Mutating a minibinder against a DUF3850 protein

The target is a DUF3850 domain-containing protein from unclassified Caudoviricetes, possibly a single domain of it.

Target sequence: MLTLNIKEKYLLPILDGDKTFEIREKRDRNFHVGQYICLKHTASEVVNHKNVIINTMLIIKIKYITNYAQKPDYVVFSFDKVGDVMTELEEIKHD

Starting binder sequence: MKIREIYGKSGSNDYELDAYAKTDKGIYKYEIIVFKVKNSLEARKIAIKAILEEFPGEIEKITIYQRKLKD

Co-folded model of the target and the binder:
């Protein structure tokens, strides 16, 4: 499953249900209808003087894709959300 | 498990969360309500911090879901 990193400000409207699409540079990736993608937001926090990594993940399924009126190598795709949004603490990192 | 209420200062939104902590003493479920925050990502972060600060043992993993409402 392809994982795409996403910044908080772009993920929040998706979680609210206001945003049901993404605009992405293809690069070496092949986006297609029916594809499952993990949208992943990663944050570093300090808790009890230790660095922890907090990941929030949402699985999406591409419904429609087009490159109409986009810059070269860019696509727009719409999607459905699959399952619940999950936030996960990775194991506490030891330095 | 006991419902835990936590108050933020950053906004006006409230979030009901289910948290699961995998620990050296087993798996614990926390039912948490976070009040007065900007968004669900902040609420989830606050919940994780609270569990880490309060659990007396070693925590291996915490997983947060939004509490599912009955239809």
């Amino acid at each position: 499953m392809l994982t795409l990193n996403i910044k908080e400000k772009y993920l929040l409207p998706i979680l609210d249900g206001d945003k049901t699409f993404e605009i992405r540079e293809k690069r070496d990736r092949n986006f297609h209808v029916g594809q499952y993608i993990c949208l992943k937001h990663t944050a570093s926090e300090v808790v009890n003087h230790k660095n922890v990594i907090i990941n929030t993940m949402l699985i999406i399924k591409i419904k429609y894709i087009t490159n109409y009126a986009q810059k070269p190598d860019y696509v727009v795709f719409s999607f459905d959300k699959v399952g619940d949004v999950m936030t996960e603490l990775e194991e506490i990192k030891h330095d | 498990m006991k419902i835990r209420e936590i108050y933020g200062k950053s906004g006006s939104n409230d979030y009901e969360l289910d948290a699961y902590a995998k620990t050296d003493k087993g798996i614990y479920k926390y039912e948490i309500i976070v009040f007065k925050v900007k968004n669900s990502l902040e609420a989830r972060k606050i919940a994780i911090k609270a569990i880490l600060e309060e659990f007396p043992g070693e925590i291996e993993k915490i997983t947060i879901y939004q509490r599912k409402l009955k239809d």

All structures and binding effects described here come from computation, not measurement.

The first variant combines I64V and Y65T in the binder's fourth strand. I64 packs against the target's T87 and shares a backbone hydrogen bond with it, while Y65 rests on the target's M86. The variant is expected to be a stronger binder and becomes the incumbent. V64 keeps the backbone bond without the packing, T65 only grazes the target's V85 and M86, and the binder's T63 gains contact with the target's E88. Smaller, β-branched residues may let the paired strands settle together, though neither mutation can be credited separately.

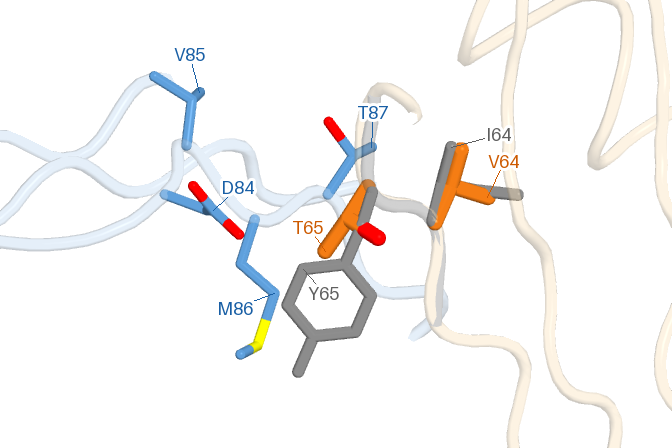
I64V and Y65T beside the target's D84 through T87, with old side chains gray, new ones orange and target residues blue. Throughout, dashed lines are the polar contacts of just the one model drawn; the discussion ignores those that don't recur across predictions.

K61R, in the same strand, replaces a lysine that packs against the target's E88 and forms a salt bridge with it. The variant performs about as well in silico, and the incumbent stays. R61 loses the bridge despite keeping the charge, and only brushes the target's L89. That ion pair therefore seems to contribute little.

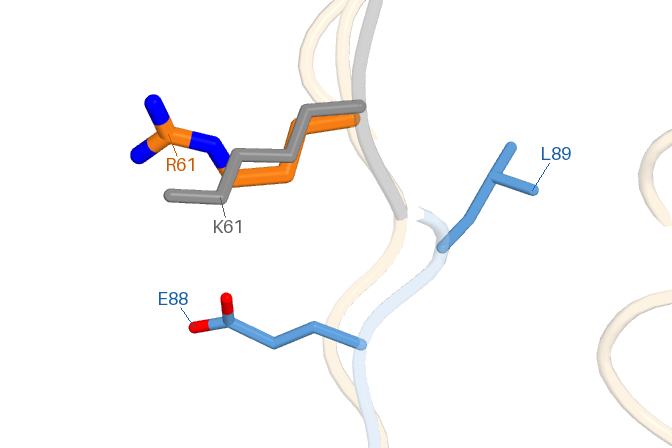
K61R with the target's E88 and L89.

Next come L52K and K61I. L52, in the binder's helix, packs against the target's V47 and L89 and makes a backbone hydrogen bond to its N48; K61 pairs with the target's E88. By the model, this variant is far less likely to bind, and it is dropped. K52 retains only V47, and I61 hardly reaches E88 or L89. Since losing the salt bridge was tolerated before, a charge among hydrophobic side chains at 52 is the likelier cause, although it is not isolated.

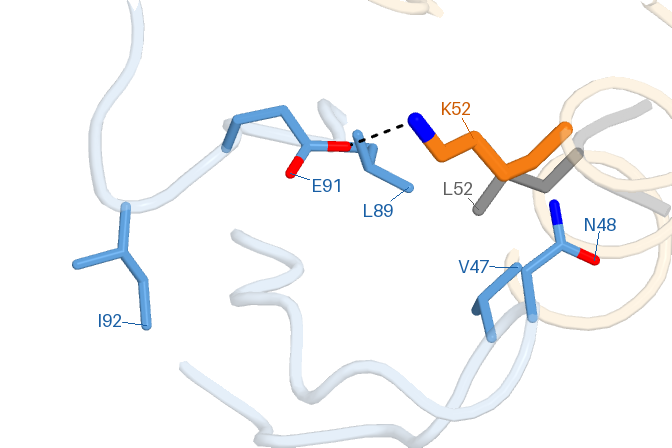
L52K with the target's V47, N48 and L89.

L41F and E53A both alter the helix. L41 nestles among the target's E8, L11, L12, L15 and T56, whereas E53 just skims the target's V47 and N48. The pair underperforms badly in silico and is discarded. F41 keeps the leucine's neighbors and adds the target's H41, while A53 grazes N48. The contacts reveal no major loss, but a rigid ring may fit poorly where leucine sat.

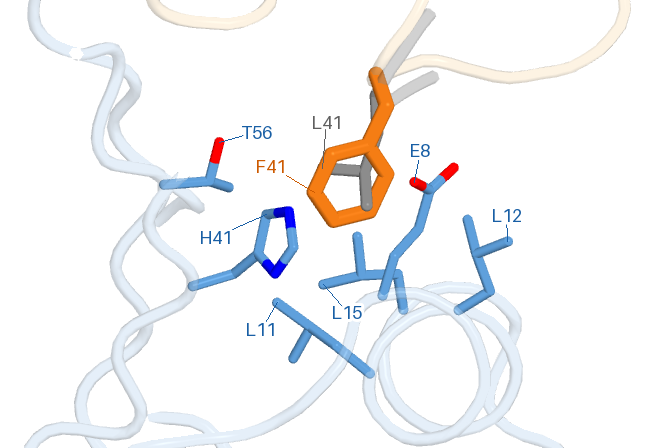
L41F among the target's E8, L11, L12, L15, H41 and T56.

L52H again replaces the leucine lying against the target's V47 and L89. Predicted binding is essentially unchanged, so the incumbent remains. H52 keeps both packing partners and hydrogen bonds to the target's N48 and E91, while the binder's T63 loses touch with E88. Unlike lysine, the largely neutral ring still covers L89, which may be why this polar residue is tolerated.

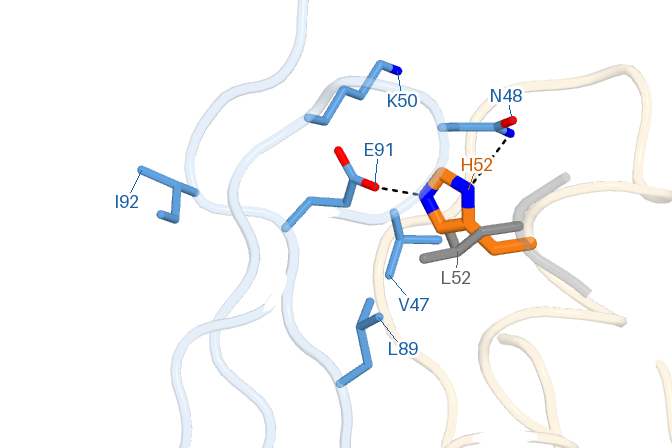
L52H with the target's V47, N48, L89 and E91.

The next variant carries N39Q and T63M. N39, in the loop before the helix, touches the target's L12, and T63 in the strand touches its M86 and E88. The result is expected to be a much weaker binder and is set aside. Q39 still reaches L12, but M63 contacts only M86. The binder's R44 also loses its hydrogen bond to the target's T87, and its K45 trades packing on the target's E45 for a salt bridge with E8. Methionine may brace the strand less well than threonine, though either mutation could cause this shift.

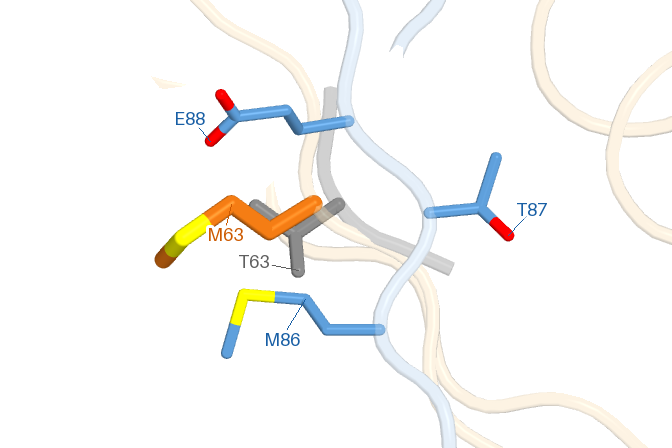
T63M beside the target's M86, T87 and E88.

E53A now joins G57N, in the loop after the helix, and R67S, in the fourth strand. E53 lightly touches the target's V47 and N48; the other two make no lasting contact. This variant outperforms the incumbent in silico and replaces it. The new side chains engage the target no more than the old ones, yet the binder's K45 now packs against the target's I54, and its I48 against T87 and E88. The benefit is probably indirect, perhaps a better seated helix, and cannot be assigned to one mutation.

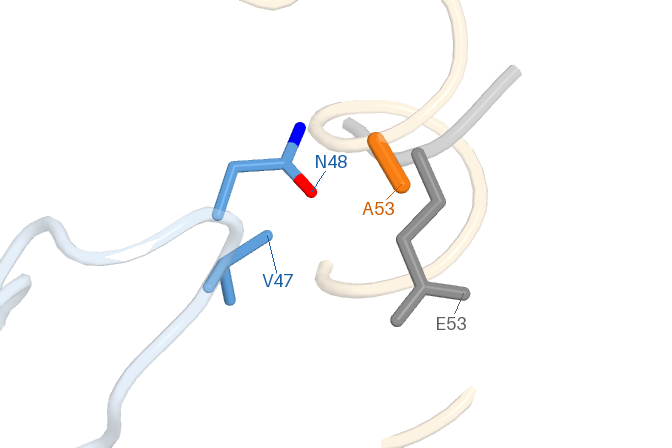
E53A near the target's V47 and N48.

R44F replaces a helix arginine that lies against the target's V85 and T87, hydrogen bonding to T87 and to the backbone of V85. Binding becomes far less likely, by the model, and the incumbent stands. F44 packs against the same residues but cannot form those bonds, and the recently gained packing of the binder's K45 and I48 disappears. Arginine's polar tip appears to fasten the helix to the target's strand.

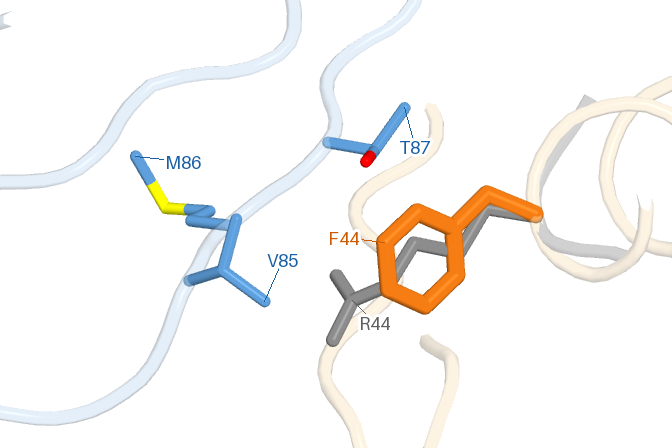
R44F with the target's V85, M86 and T87.

I48H is paired with T63V. In the helix, I48 packs against the target's I54, T87, E88 and L89; in the strand, T63 touches and hydrogen bonds to E88. The variant is expected to be a weaker binder and is not kept. H48 adds hydrogen bonds to T87 but leaves I54, and V63 packs against the target's M86 and E88 without the hydroxyl's bond. The binder's N39 and L41 also lose packing. New polar contacts, including salt bridges elsewhere, apparently fail to repay these losses.

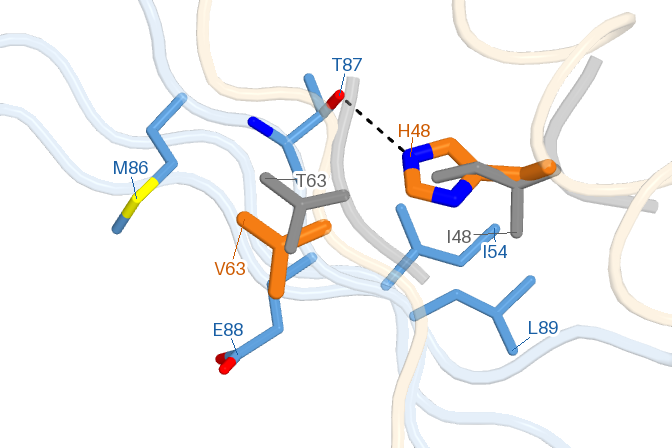
I48H and T63V with the target's I54 and M86 through L89.

R44K, I48T and N57Q arrive together. R44 bonds to the target's V85 and T87, I48 packs between the target's I54 and its T87 to L89 stretch, and N57 has no regular partner. In silico the variant underperforms by a wide margin, leaving the incumbent in place. K44 keeps the V85 bond and gains a salt bridge with the target's D84, but loses the T87 bond. T48 bonds to T87 yet packs only against L89, and Q57 grazes the target's K50. Reduced hydrophobic packing and the missing arginine are both plausible causes.

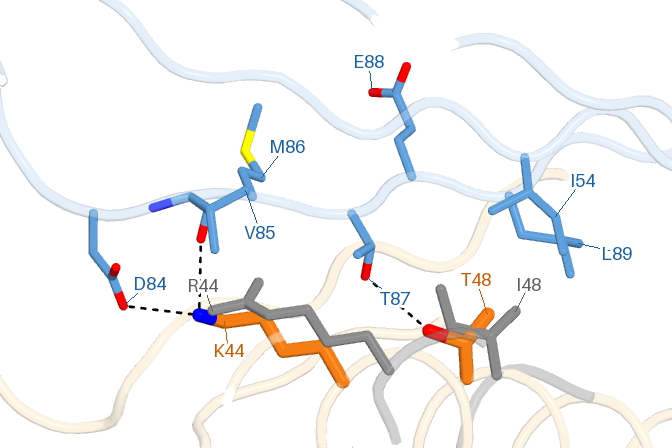
R44K and I48T with the target's I54 and D84 through L89.

N39V and P56W change the loops flanking the helix. N39 touches the target's L12, and P56 scarcely reaches its N48. The variant is about as likely to bind, by the model, and is not adopted. V39 keeps L12, W56 spreads over the target's V47, N48, K50 and V52, and the binder's I59 and E60 gain backbone bonds to the target's H94 and I92. Meanwhile the binder's L41 slips off the target's L11 and L15, so gains at one end may cancel losses at the other.

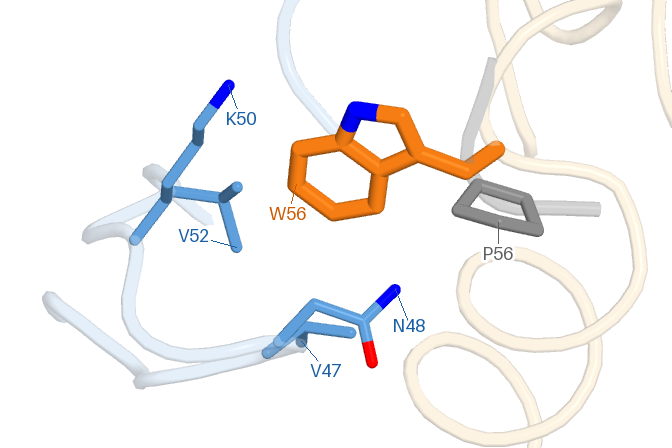
P56W with the target's V47, N48, K50 and V52.

K45Y, I62F and V64N span helix and strand. K45 forms a salt bridge with the target's E45 and touches its I54. I62 packs against the target's L89, and I62 and V64 make backbone bonds to L89 and T87 respectively. The variant is expected to be a far weaker binder and is discarded. The model cannot place it confidently, so its contacts are unknown. Losing the charge pair, crowding the strand or introducing asparagine, a poor strand former, could each contribute.

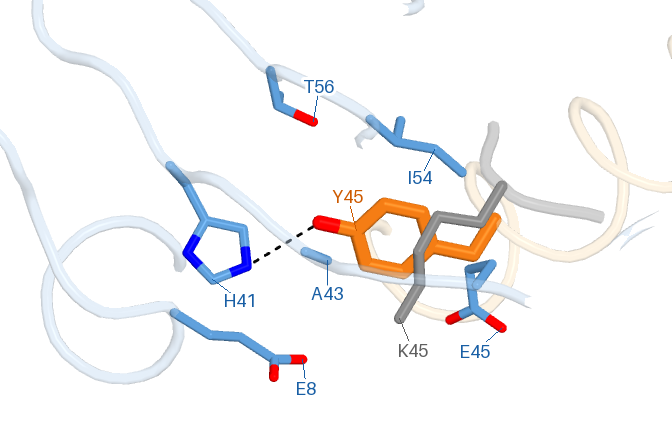
K45Y with target residues including E8, E45 and I54.

L41P and K49A both lie in the helix. L41 occupies the patch around the target's L11, L12 and L15, and K49 touches the target's V47 and forms a salt bridge with its E45. This variant falls far below the incumbent in silico and is dropped. P41 retains only L12 and L15, A49 has just a backbone bond to the target's N48, and the binder's K45 and I48 lose the target's I54. Proline probably fills the patch poorly while alanine gives up the charge pair; their shares cannot be separated.

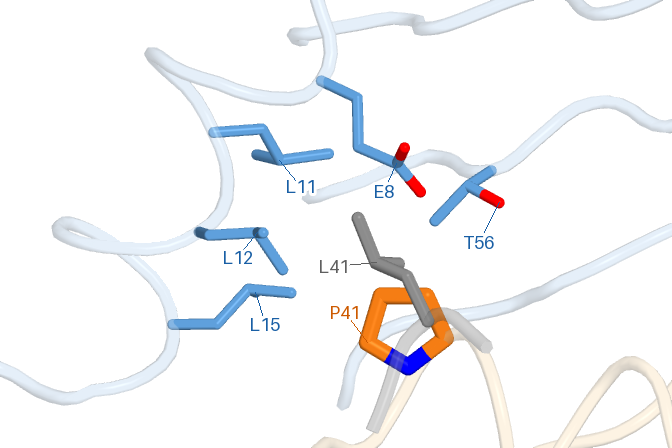
L41P among the target's E8, L11, L12, L15 and T56.

L41F now appears alone, replacing the leucine among the target's E8, L11, L12, L15 and T56. By the model it is much less likely to bind, and leucine stays. F41 again adds the target's H41, while the binder's K45 loses the target's I54. This mutation thus suffices for a large predicted loss, and probably explains the earlier result with E53A. The site seems to select for shape as well as hydrophobicity.

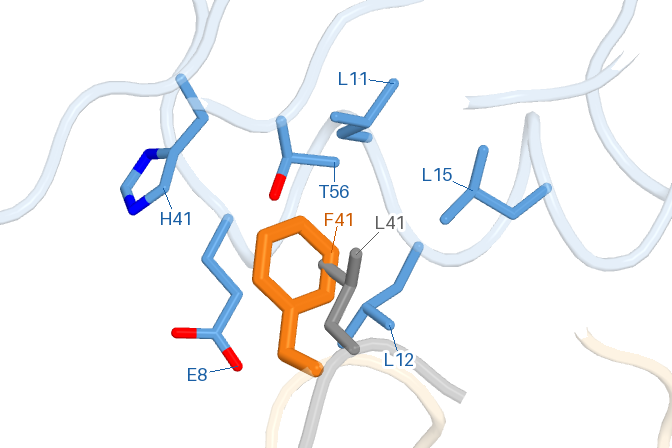
L41F with the target's E8, L11, L12, L15, H41 and T56.

E60R reverses the charge of a residue in the fourth strand that has no consistent target contact. The variant is expected to be a stronger binder and becomes the incumbent. R60 makes a backbone bond with the target's I92, and the binder's I59 with its H94, extending the pairing, though K45 loses the target's I54. Similar bonds appeared with N39V and P56W without net benefit, but here L41 keeps its packing. Positive charge may also suit the target's acidic tail, although R60 forms no salt bridge.

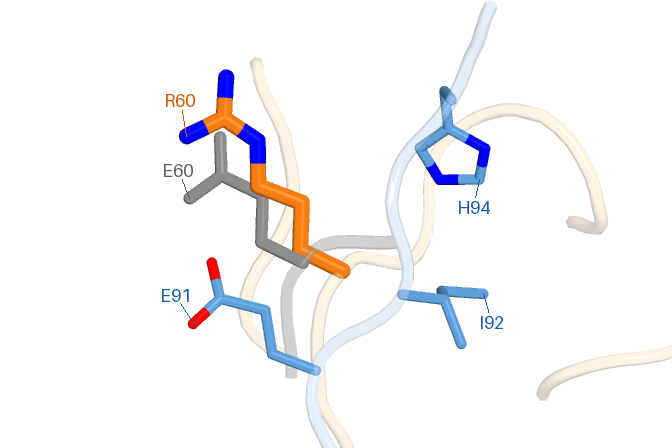
E60R beside the target's E91, I92 and H94.

R44H replaces the arginine that bonds to the target's T87 and the backbone of its V85. It underperforms sharply in silico, so arginine is retained. H44 keeps the packing and the T87 bond but loses the V85 bond, and the binder's K45, I48 and K49 shed some packing. Phenylalanine, lysine and histidine each lose at least one of arginine's bonds, suggesting that both its reach and its branched polar tip matter.

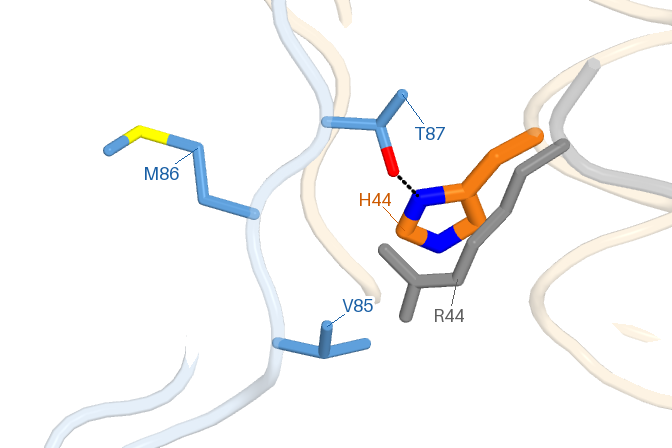
R44H with the target's V85, M86 and T87.

The best design overall carries E53A, G57N, E60R, I64V, Y65T and R67S. It is expected to be a much stronger binder than the starting design, and its interface is modelled with confidence.

Final binder sequence: MKIREIYGKSGSNDYELDAYAKTDKGIYKYEIIVFKVKNSLEARKIAIKAILAEFPNEIRKITVTQSKLKD

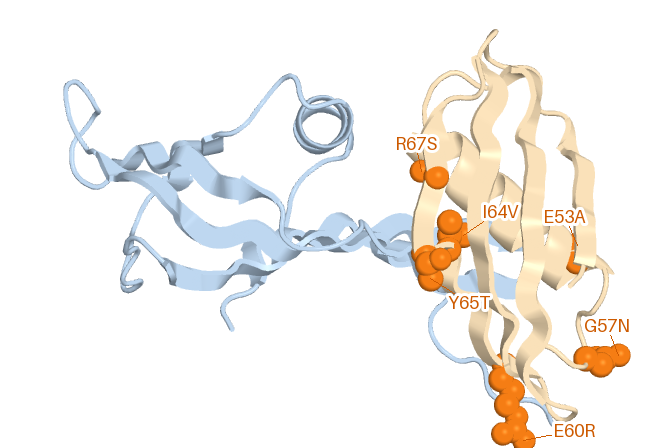
The final complex, with the target pale blue, the binder pale orange and side chains that differ from the start as orange spheres.

Against this target, the predictions favor a binder helix holding leucine at 41 on the target's L11, L12 and L15, and arginine at 44 bonding to the target's V85 and T87. With less direct evidence, they favor isoleucine at 48 against the target's I54, leucine or histidine at 52 over its V47 and L89, and lysines at 45 and 49 facing its E45. Alongside, the binder's strand should pair backbone to backbone with the target's T87, L89 and I92, with arginine at 60, isoleucine at 62 and compact β-branched residues at 63 to 65. The salt bridge from position 61 appears optional.

The predictions argue most clearly against phenylalanine at 41 and replacing arginine at 44. Proline at 41, polar residues at 48, lysine at 52 and methionine at 63 also look unfavorable, though each was tried only alongside other mutations. Extra contacts seem to help only when the helix's existing packing and hydrogen bonds are largely preserved.